Researcher: One glutamate stands out on this target, the DDE domain of a bacterial Tc1-like transposase. It sits in a helical stretch, where an arginine of our 68-residue minibinder hydrogen-bonds to its backbone.

The target: MGLDNVDVWFQDEARFGQQNTTTRLWAKRGSRPRAVKQQQFEYAYLFGSACPARGIGEALVVPWVNKDIMVEHLKQISAVTEKGRHAVVIMDGAGWHTDDIAEQFSNVSIIKLPPYSPELNPIEQVWSWLRQHYLANQSFTDYQDIVSKVCTAWNRFLERADRVTQKCTRDWIDLIS

The starting binder: MKTYVYFFRARDSRSGRSRTRRLIVTITGASDRYITVELVYEDDEDGPSRRFEVKLWKNRAYSVEFED

The predicted pose of the binder on its target:
Amino acid sequence: MGLDNVDVWFQDEARFGQQNTTTRLWAKRGSRPRAVKQQQFEYAYLFGSACPARGIGEALVVPWVNKDIMVEHLKQISAVTEKGRHAVVIMDGAGWHTDDIAEQFSNVSIIKLPPYSPELNPIEQVWSWLRQHYLANQSFTDYQDIVSKVCTAWNRFLERADRVTQKCTRDWIDLIS
Amino acid sequence: MKTYVYFFRARDSRSGRSRTRRLIVTITGASDRYITVELVYEDDEDGPSRRFEVKLWKNRAYSVEFED
């Protein structure tokens, strides 16, 4: 296998929920009273991965996080990694990310970053983009609505391969060329 | 060697300031069993750089280890 046959992926989980993340965006300048919101919290978790060099990504939206769901997410990455290629997946080293989660995938290897270190993972910029561009000013009616809106947001992000590449690599090209 | 460079904004958890950070991923070797990968994190001007080197199982997809 040549060194050019390695795909580098960044993976992380993000939570989206009914606590209105857009409350600040609805506060008008000079407004004193903030709306007091009666809140019931429902959340969905996005398992998301991006391969910036190829401009692709994979995702699952689920009600909780665990090892079995990570295995299903890795199946997505394994399935889009062509024969003769190998995926190196860089992820957070949370305690439930055990060393055996890639065991069943001959074309996937995992690099676990120090646990709870989001500042080390470029995919955090994707979460920020989703929240700002598609999920800002959204109210969710129930869990299924969260899932639908998050899936739509993720798919809108993926519609432009250059956007996936740019979120992870653009500034390097601008700085060094 | 195959090298990938990623630029991103990272927030310092202590100060809350955003900094531009580089992650340099280098595939330094590949064999029938292993892939060797180096990760180097570099902050803008004044931050420390952090380096990780790791040997990955290729044909069995087991665990990932960080090595210097």
């Amino acid at each position: 296998m040549g060194l050019d046959n390695v795909d580098v992926w960044f993976q992380d989980e993000a939570r989206f929920g009914q606590q209105n993340t857009t409350t600040r965006l609805w506060a008008k300048r000079g407004s004193r009273p903030r709306a007091v919101k009666q809140q019931q919290f429902e959340y969905a978790y996005l398992f998301g991965s991006a391969c910036p060099a190829r401009g692709i990504g994979e995702a699952l939206v689920v009600p909780w996080v665990n090892k079995d769901i990570m295995v299903e997410h890795l199946k997505q990455i394994s399935a889009v990694t062509e024969k003769g290629r190998h995926a190196v997946v860089i992820m957070d080293g949370a305690g439930w990310h055990t060393d055996d989660i890639a065991e069943q995938f001959s074309n996937v290897s995992i690099i676990k970053l120090p646990p709870y270190s989001p500042e080390l993972n470029p995919i955090e910029q994707v979460w920020s983009w989703l929240r700002q561009h598609y999920l800002a000013n959204q109210s969710f009616t129930d869990y299924q609505d969260i899932v639908s809106k998050v899936c739509t947001a993720w798919n809108r992000f993926l519609e432009r391969a250059d956007r996936v590449t740019q979120k992870c690599t653009r500034d390097w090209i601008d700085l060094i060329s | 060697m195959k090298t990938y460079v990623y630029f991103f904004r990272a927030r310092d958890s202590r100060s809350g300031r955003s900094r531009t950070r580089r992650l340099i991923v280098t595939i330094t070797g590949a064999s029938d069993r292993y892939i060797t990968v180096e990760l180097v994190y570099e902050d803008d001007e004044d931050g420390p750089s952090r380096r990780f080197e790791v040997k990955l199982w290729k044909n069995r997809a087991y665990s990932v280890e960080f090595e210097d």

Modeller: That is target Glu119. The binder's strands also cover nonpolar target residues such as Val8, Phe10, Ile111 and Leu120. All structures and binding effects here come from computer-built interfaces, and none is measured. Each trial makes swaps in the parent, the best design so far.

Researcher: Do Tyr6 to Arg, Ile27 to Leu and Leu39 to Asn leave the target bound more firmly?

Modeller: No, far less firmly in the prediction, with no reliable pose. In the parent, these binder residues cover nonpolar target patches: Tyr6 at Val8, Phe10 and Pro52, Ile27 at Val6, and Leu39 at Ile111. Polar replacements may suit such surfaces poorly, but no swap is isolated.

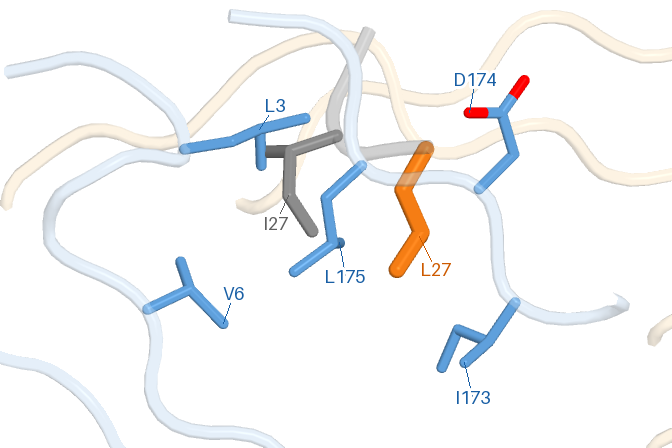
Binder Ile27 to Leu near target Leu3 and Val6, with the old side chain gray, the new one orange and target residues blue. Each close-up shows one of several predicted models, with close polar atoms joined by dashes; the text follows the consensus of the predictions, so the two can differ.

Researcher: Does the variant with Ile35 to Met and Ala61 to Leu show enhanced affinity?

Modeller: No, predicted affinity is diminished. Binder Ile35 rests on target Met1 and His86, while Ala61 only grazes target Ala102. The variant's placement is too uncertain to explain the loss.

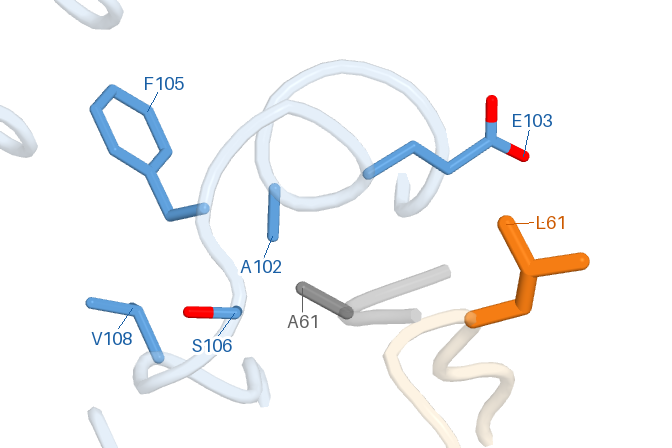
Binder Ala61 to Leu near target Ala102 and Glu103.

Researcher: Assess whether Arg60 to Lys with Ala61 to Thr damages binding.

Modeller: It doesn't; predicted binding improves, making this the parent. Both old residues hardly reach the target. Loop residue Lys60 now forms a salt bridge with target Glu103 and pairs backbones with Ile110. On the fifth strand, Thr61 hydrogen-bonds to target Asp99's backbone and packs against Ile110 and Lys112. Threonine's hydroxyl and methyl seem suited to this mixed surface, though either swap could drive the gain.

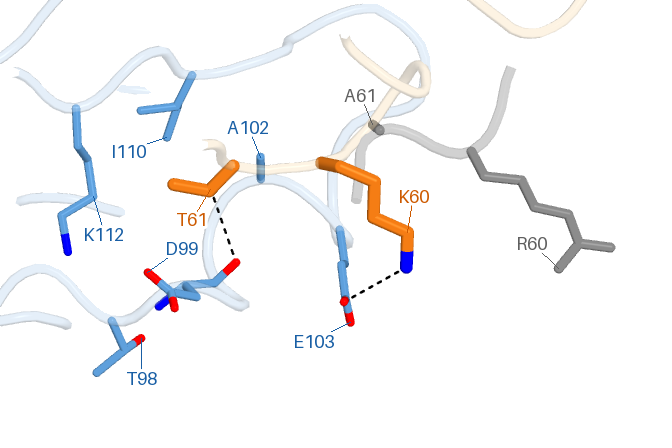
Binder Arg60 to Lys and Ala61 to Thr near target Asp99, Glu103 and Ile110, with the old binder laid onto the new pose.

Researcher: Would Tyr4 to Phe, Phe7 to Glu and Tyr41 to Asn be a gain or a loss?

Modeller: A predicted loss. Binder positions 4 and 41 give up hydrogen bonds to the backbones of target Val6 and Leu120, respectively. Binder Phe7 packs against target Asp171 and Ile173, whereas Glu7 brings negative charge close to Asp174. Any of these could contribute.

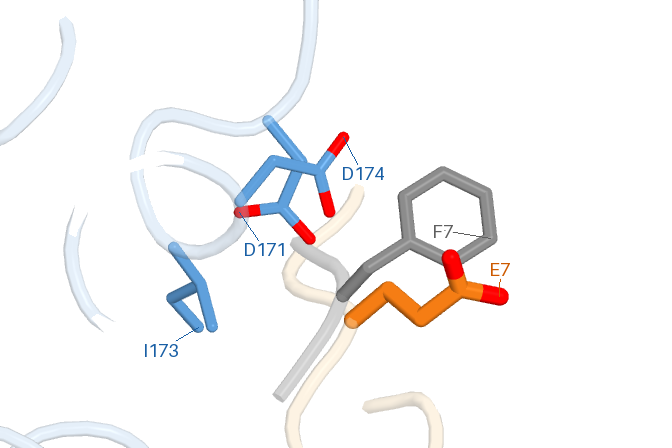
Binder Phe7 to Glu near target Asp171, Ile173 and Asp174.

Researcher: How would Lys2 to Arg, Phe8 to Ser, Asn59 to Asp and Tyr62 to Arg change the interaction?

Modeller: They are predicted to weaken it greatly, leaving no dependable pose. In the parent, Lys2 touches target Leu3, Phe8 covers Leu120 and Pro122, and binder residues 59 and 62 bond through their backbones to the target's 108–112 strand. Losing Phe8's ring is one possible cause.

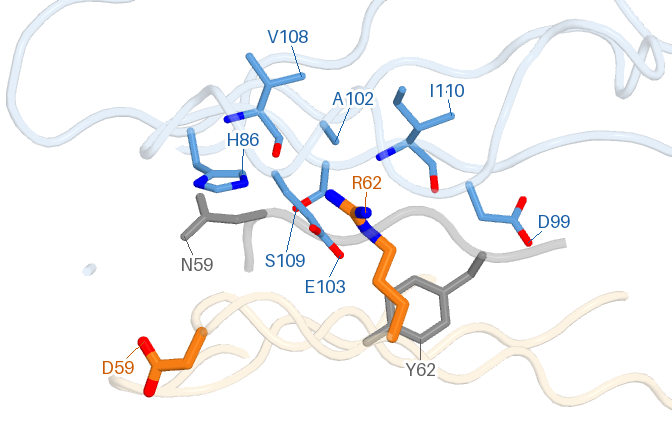
Binder Asn59 to Asp and Tyr62 to Arg near target Glu103, Val108 and Ile110, with the variant laid onto the parent's pose.

Researcher: Were the binder to carry Lys2 to Thr, Val37 to Phe and Val54 to Thr, how would it fare?

Modeller: Likely on par in predicted binding, so the parent stays. Thr2 largely withdraws from target Leu3, Phe37 keeps valine's contact with target Ile111, and position 54 has no consistent partner either way. The pose shifts, trading some first-strand contacts for others.

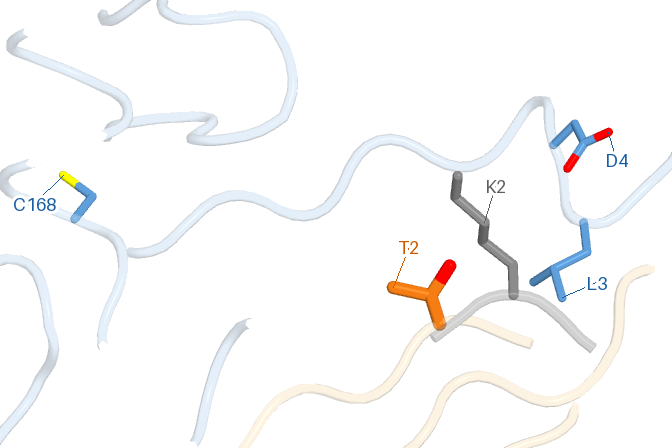
Binder Lys2 to Thr near target Leu3 and Asp4.

Researcher: Do Leu56 to Tyr, Asn59 to Val and Val64 to Thr give a firmer hold?

Modeller: No, the predicted hold is far weaker, and the pose is unresolved. Binder Leu56 nestles against target Val88, Ser109 and Ile111, where tyrosine may be too bulky. Binder Asn59 and Val64 pair backbones with target Val108 and Lys112, and Val64 also touches Leu113, so all the swaps could disturb the same edge.

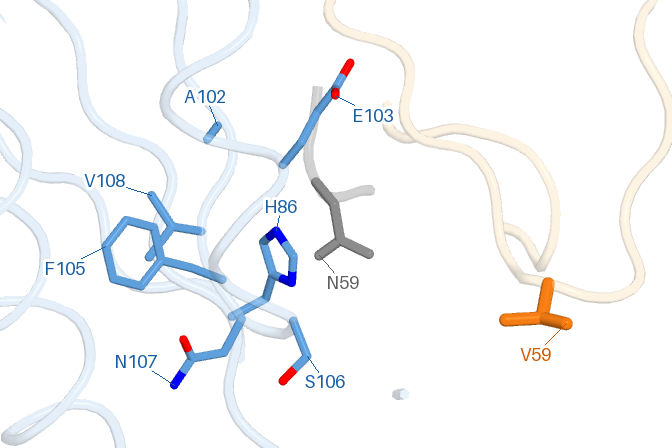
Binder Asn59 to Val near target Glu103, Ser106 and Val108, with the variant laid onto the parent's pose.

Researcher: Is affinity enhanced by Tyr4 to Phe, Arg21 to Lys, Leu23 to Val and Ile27 to Tyr?

Modeller: No, computed affinity is sharply diminished, with no trustworthy placement. In the parent, Tyr4 and Ile27 contact target Val6, Arg21 bonds to Glu119's backbone, and Leu23 lies against Phe10 and Pro122. Reshaping so much of the binder's first two strands may spoil their fit.

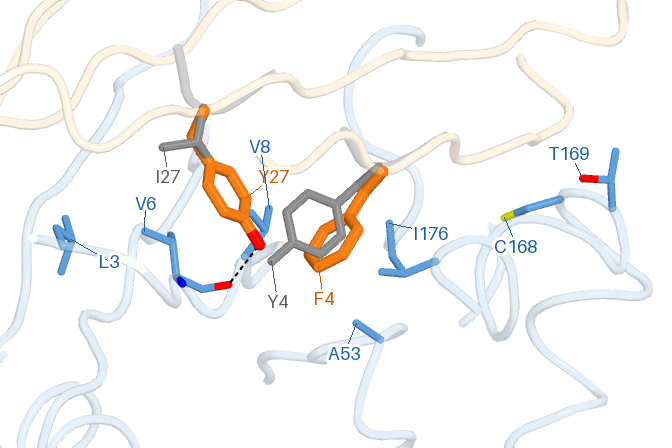
Binder Tyr4 to Phe and Ile27 to Tyr near target Leu3, Val6 and Val8.

Researcher: Assess whether Tyr62 to Ala damages binding.

Modeller: It doesn't; modelled binding improves, and this becomes the parent. Binder position 62 keeps its backbone hydrogen bonds with target Ile110 and Lys112, and binder Trp57 gains one to Ser109. The ring appears dispensable where the main chain does the work, though the contacts don't fully explain the gain.

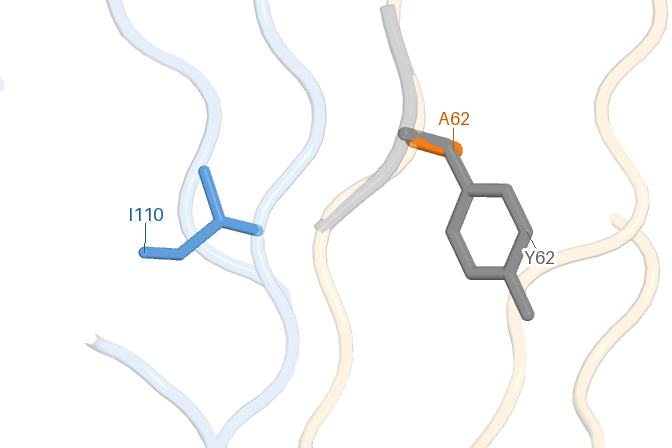
Binder Tyr62 to Ala beside target Ile110.

Researcher: Are Ala30 to Val, Lys58 to Phe and Ser63 to Asn a gain or a loss?

Modeller: A loss, as predicted. Val30 fits more closely against target Met1 and Leu3, Phe58 retains lysine's contacts with Met1 and His86, and Asn63 moves in against Lys112. Elsewhere, binder Arg21 loses its bond to target Glu119. Added packing doesn't guarantee improvement, and the cause is unclear.

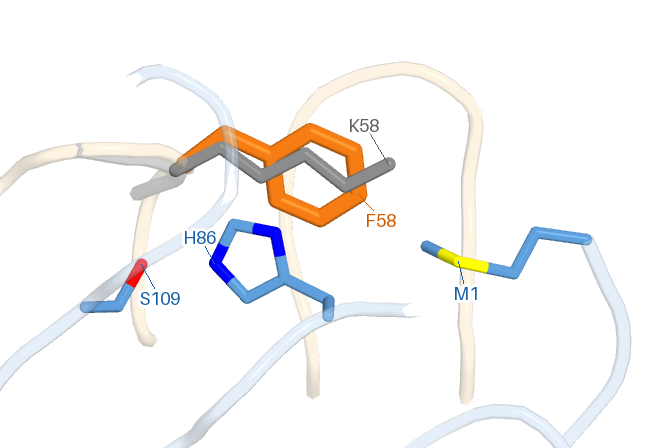
Binder Lys58 to Phe near target Met1 and His86.

Researcher: How would Tyr41 to Asn alone change the interaction?

Modeller: It is expected to weaken it. On the binder's third strand, Tyr41 both packs against target Leu120 and hydrogen-bonds to its backbone. Asn41 still touches Leu120 but loses the bond, presumably because it lacks tyrosine's reach.

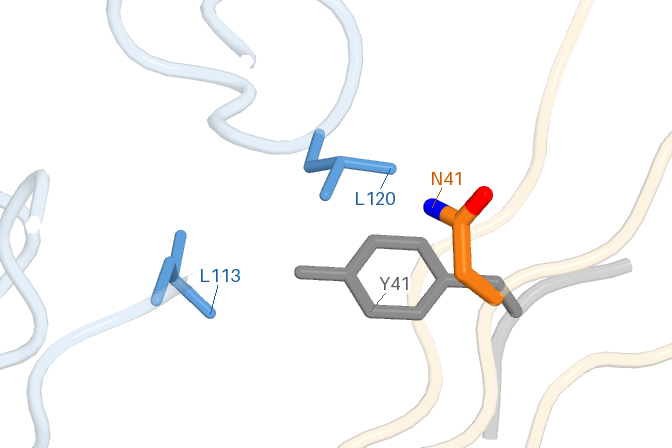
Binder Tyr41 to Asn near target Leu113 and Leu120.

Researcher: With Lys2 to Val and Lys60 to Glu, how would the binder fare?

Modeller: Likely worse than the parent, by prediction. Val2 preserves the contacts with target Leu3 and Asp4. Glu60 keeps the backbone pairing with target Ile110 but forfeits the salt bridge to Glu103, making charge reversal the likelier cause.

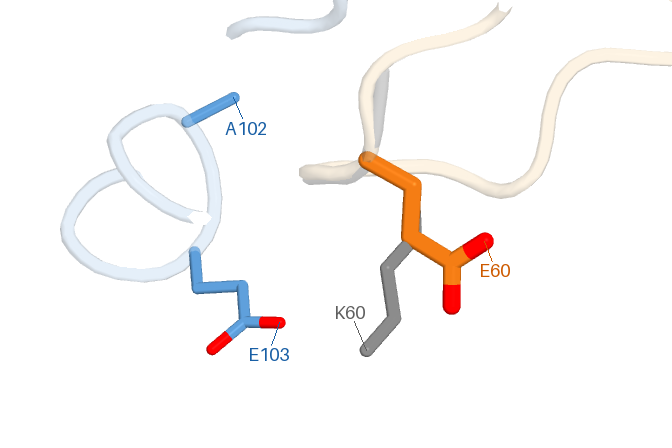
Binder Lys60 to Glu near target Ala102 and Glu103.

Researcher: Do Phe7 to Asp and Phe8 to Met bind the target more firmly?

Modeller: No, far less firmly as modelled, and no clear pose emerges. The parent's Phe7 lies against target Arg170, and Phe8 against Leu120, Pro122 and Gln125. Losing both rings probably removes useful packing, and Asp7 could be repelled by target Asp174.

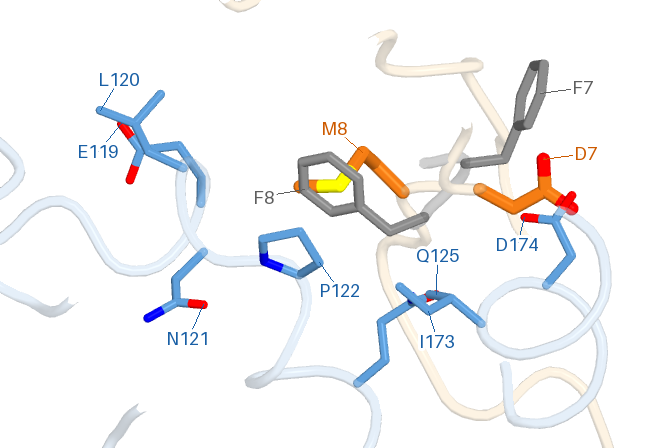
Binder Phe7 to Asp and Phe8 to Met near target Leu120, Pro122 and Asp174, with the variant laid onto the parent's pose.

Researcher: Does Tyr4 to Phe by itself enhance affinity?

Modeller: No, predicted affinity drops steeply. Phe4 still packs against target Val8 and Ala53 but lacks the hydroxyl that bonds to Val6's backbone. Binder Arg21 also loses its bond to target Glu119. Those losses may matter in this parent, though the drop is large for such modest changes.

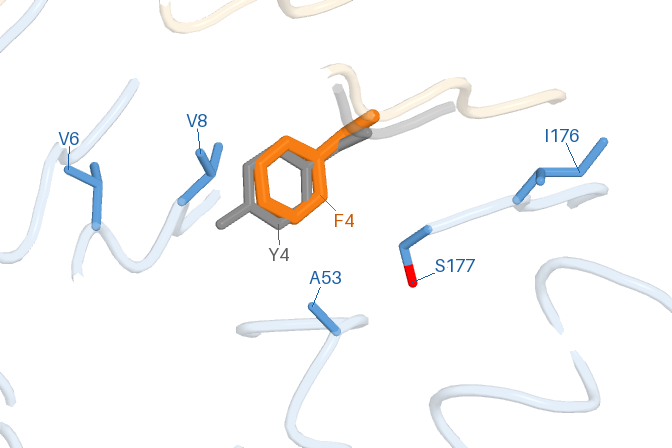
Binder Tyr4 to Phe near target Val6, Val8 and Ala53.

Researcher: Assess whether Phe8 to Tyr, Arg21 to Tyr and Ala30 to Val damage binding.

Modeller: They don't; computed binding improves, giving a new parent. Tyr8 stays against target Pro122 and now hydrogen-bonds to Glu119's backbone, as Arg21 did. Tyr21 instead packs against Glu119, and binder Ser13 gains hydrogen bonds to it, although binder Asp12 brings a like charge close. Val30 fills in against target Met1 and Leu3. The reorganization around Glu119 plausibly helps, but the credit can't be divided.

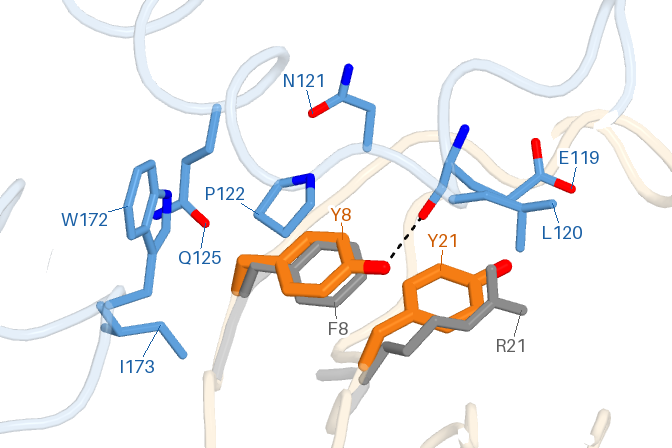
Binder Phe8 to Tyr and Arg21 to Tyr near target Glu119, Pro122 and Trp172.

Researcher: Would Tyr4 to Phe, Gly29 to Glu, Thr36 to Gly and Lys58 to Phe be a gain or a loss?

Modeller: A predicted gain, and all are carried forward. Phe58 touches target Met1 as well as His86, position 29 still only brushes Leu3, and position 36 stays without a stable partner. Phe4 again loses the bond to target Val6 while keeping its packing. That swap is costly alone in the earlier parent, so its effect may depend on context, or the others may offset it. The contacts don't settle this.

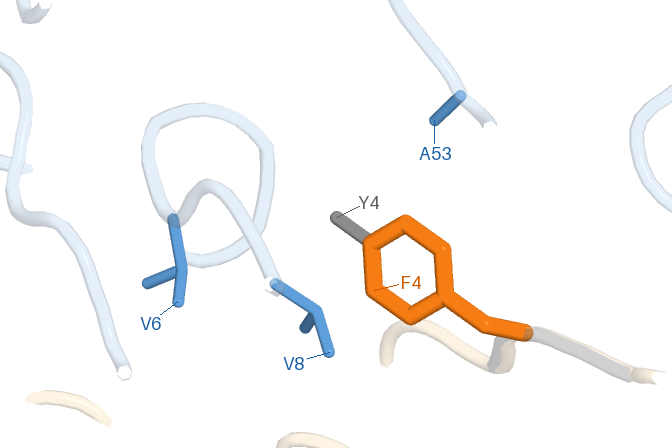
Binder Tyr4 to Phe beside target Val6, Val8 and Ala53.

Researcher: Which design is best overall?

Modeller: That last variant, predicted to bind far better than the start, with a confidently modelled interface: MKTFVYFYRARDSRSGRSRTYRLIVTITEVSDRYIGVELVYEDDEDGPSRRFEVKLWFNKTASVEFED

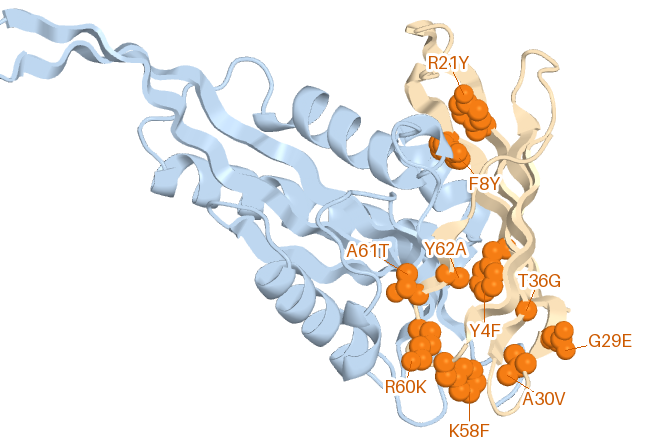
The whole final complex, with the target pale blue, the binder pale orange and side chains that differ from the start as orange spheres.

Researcher: What does this target want from a binder?

Modeller: The predictions favor backbone pairing with the target's 108–112 strand through binder residues 57 to 64. Along it, they favor lysine at 60 facing target Glu103, threonine at 61 and small alanine at 62. Around target Glu119 and Leu120, they favor aromatics, with tyrosines at binder 8 and 41 reaching backbone atoms and another at 21 packing alongside. The best design also keeps rings at 4, 6 and 7 and aliphatic residues at 23, 27, 35, 56 and 64 against largely nonpolar target surface.

They disfavor shortening Tyr41 to Asn and, on evidence from combined swaps, acidic residues at binder 7 or 60 and losing the ring at 8. Avoid removing Tyr4's hydroxyl in isolation, since phenylalanine there fares well only alongside other changes.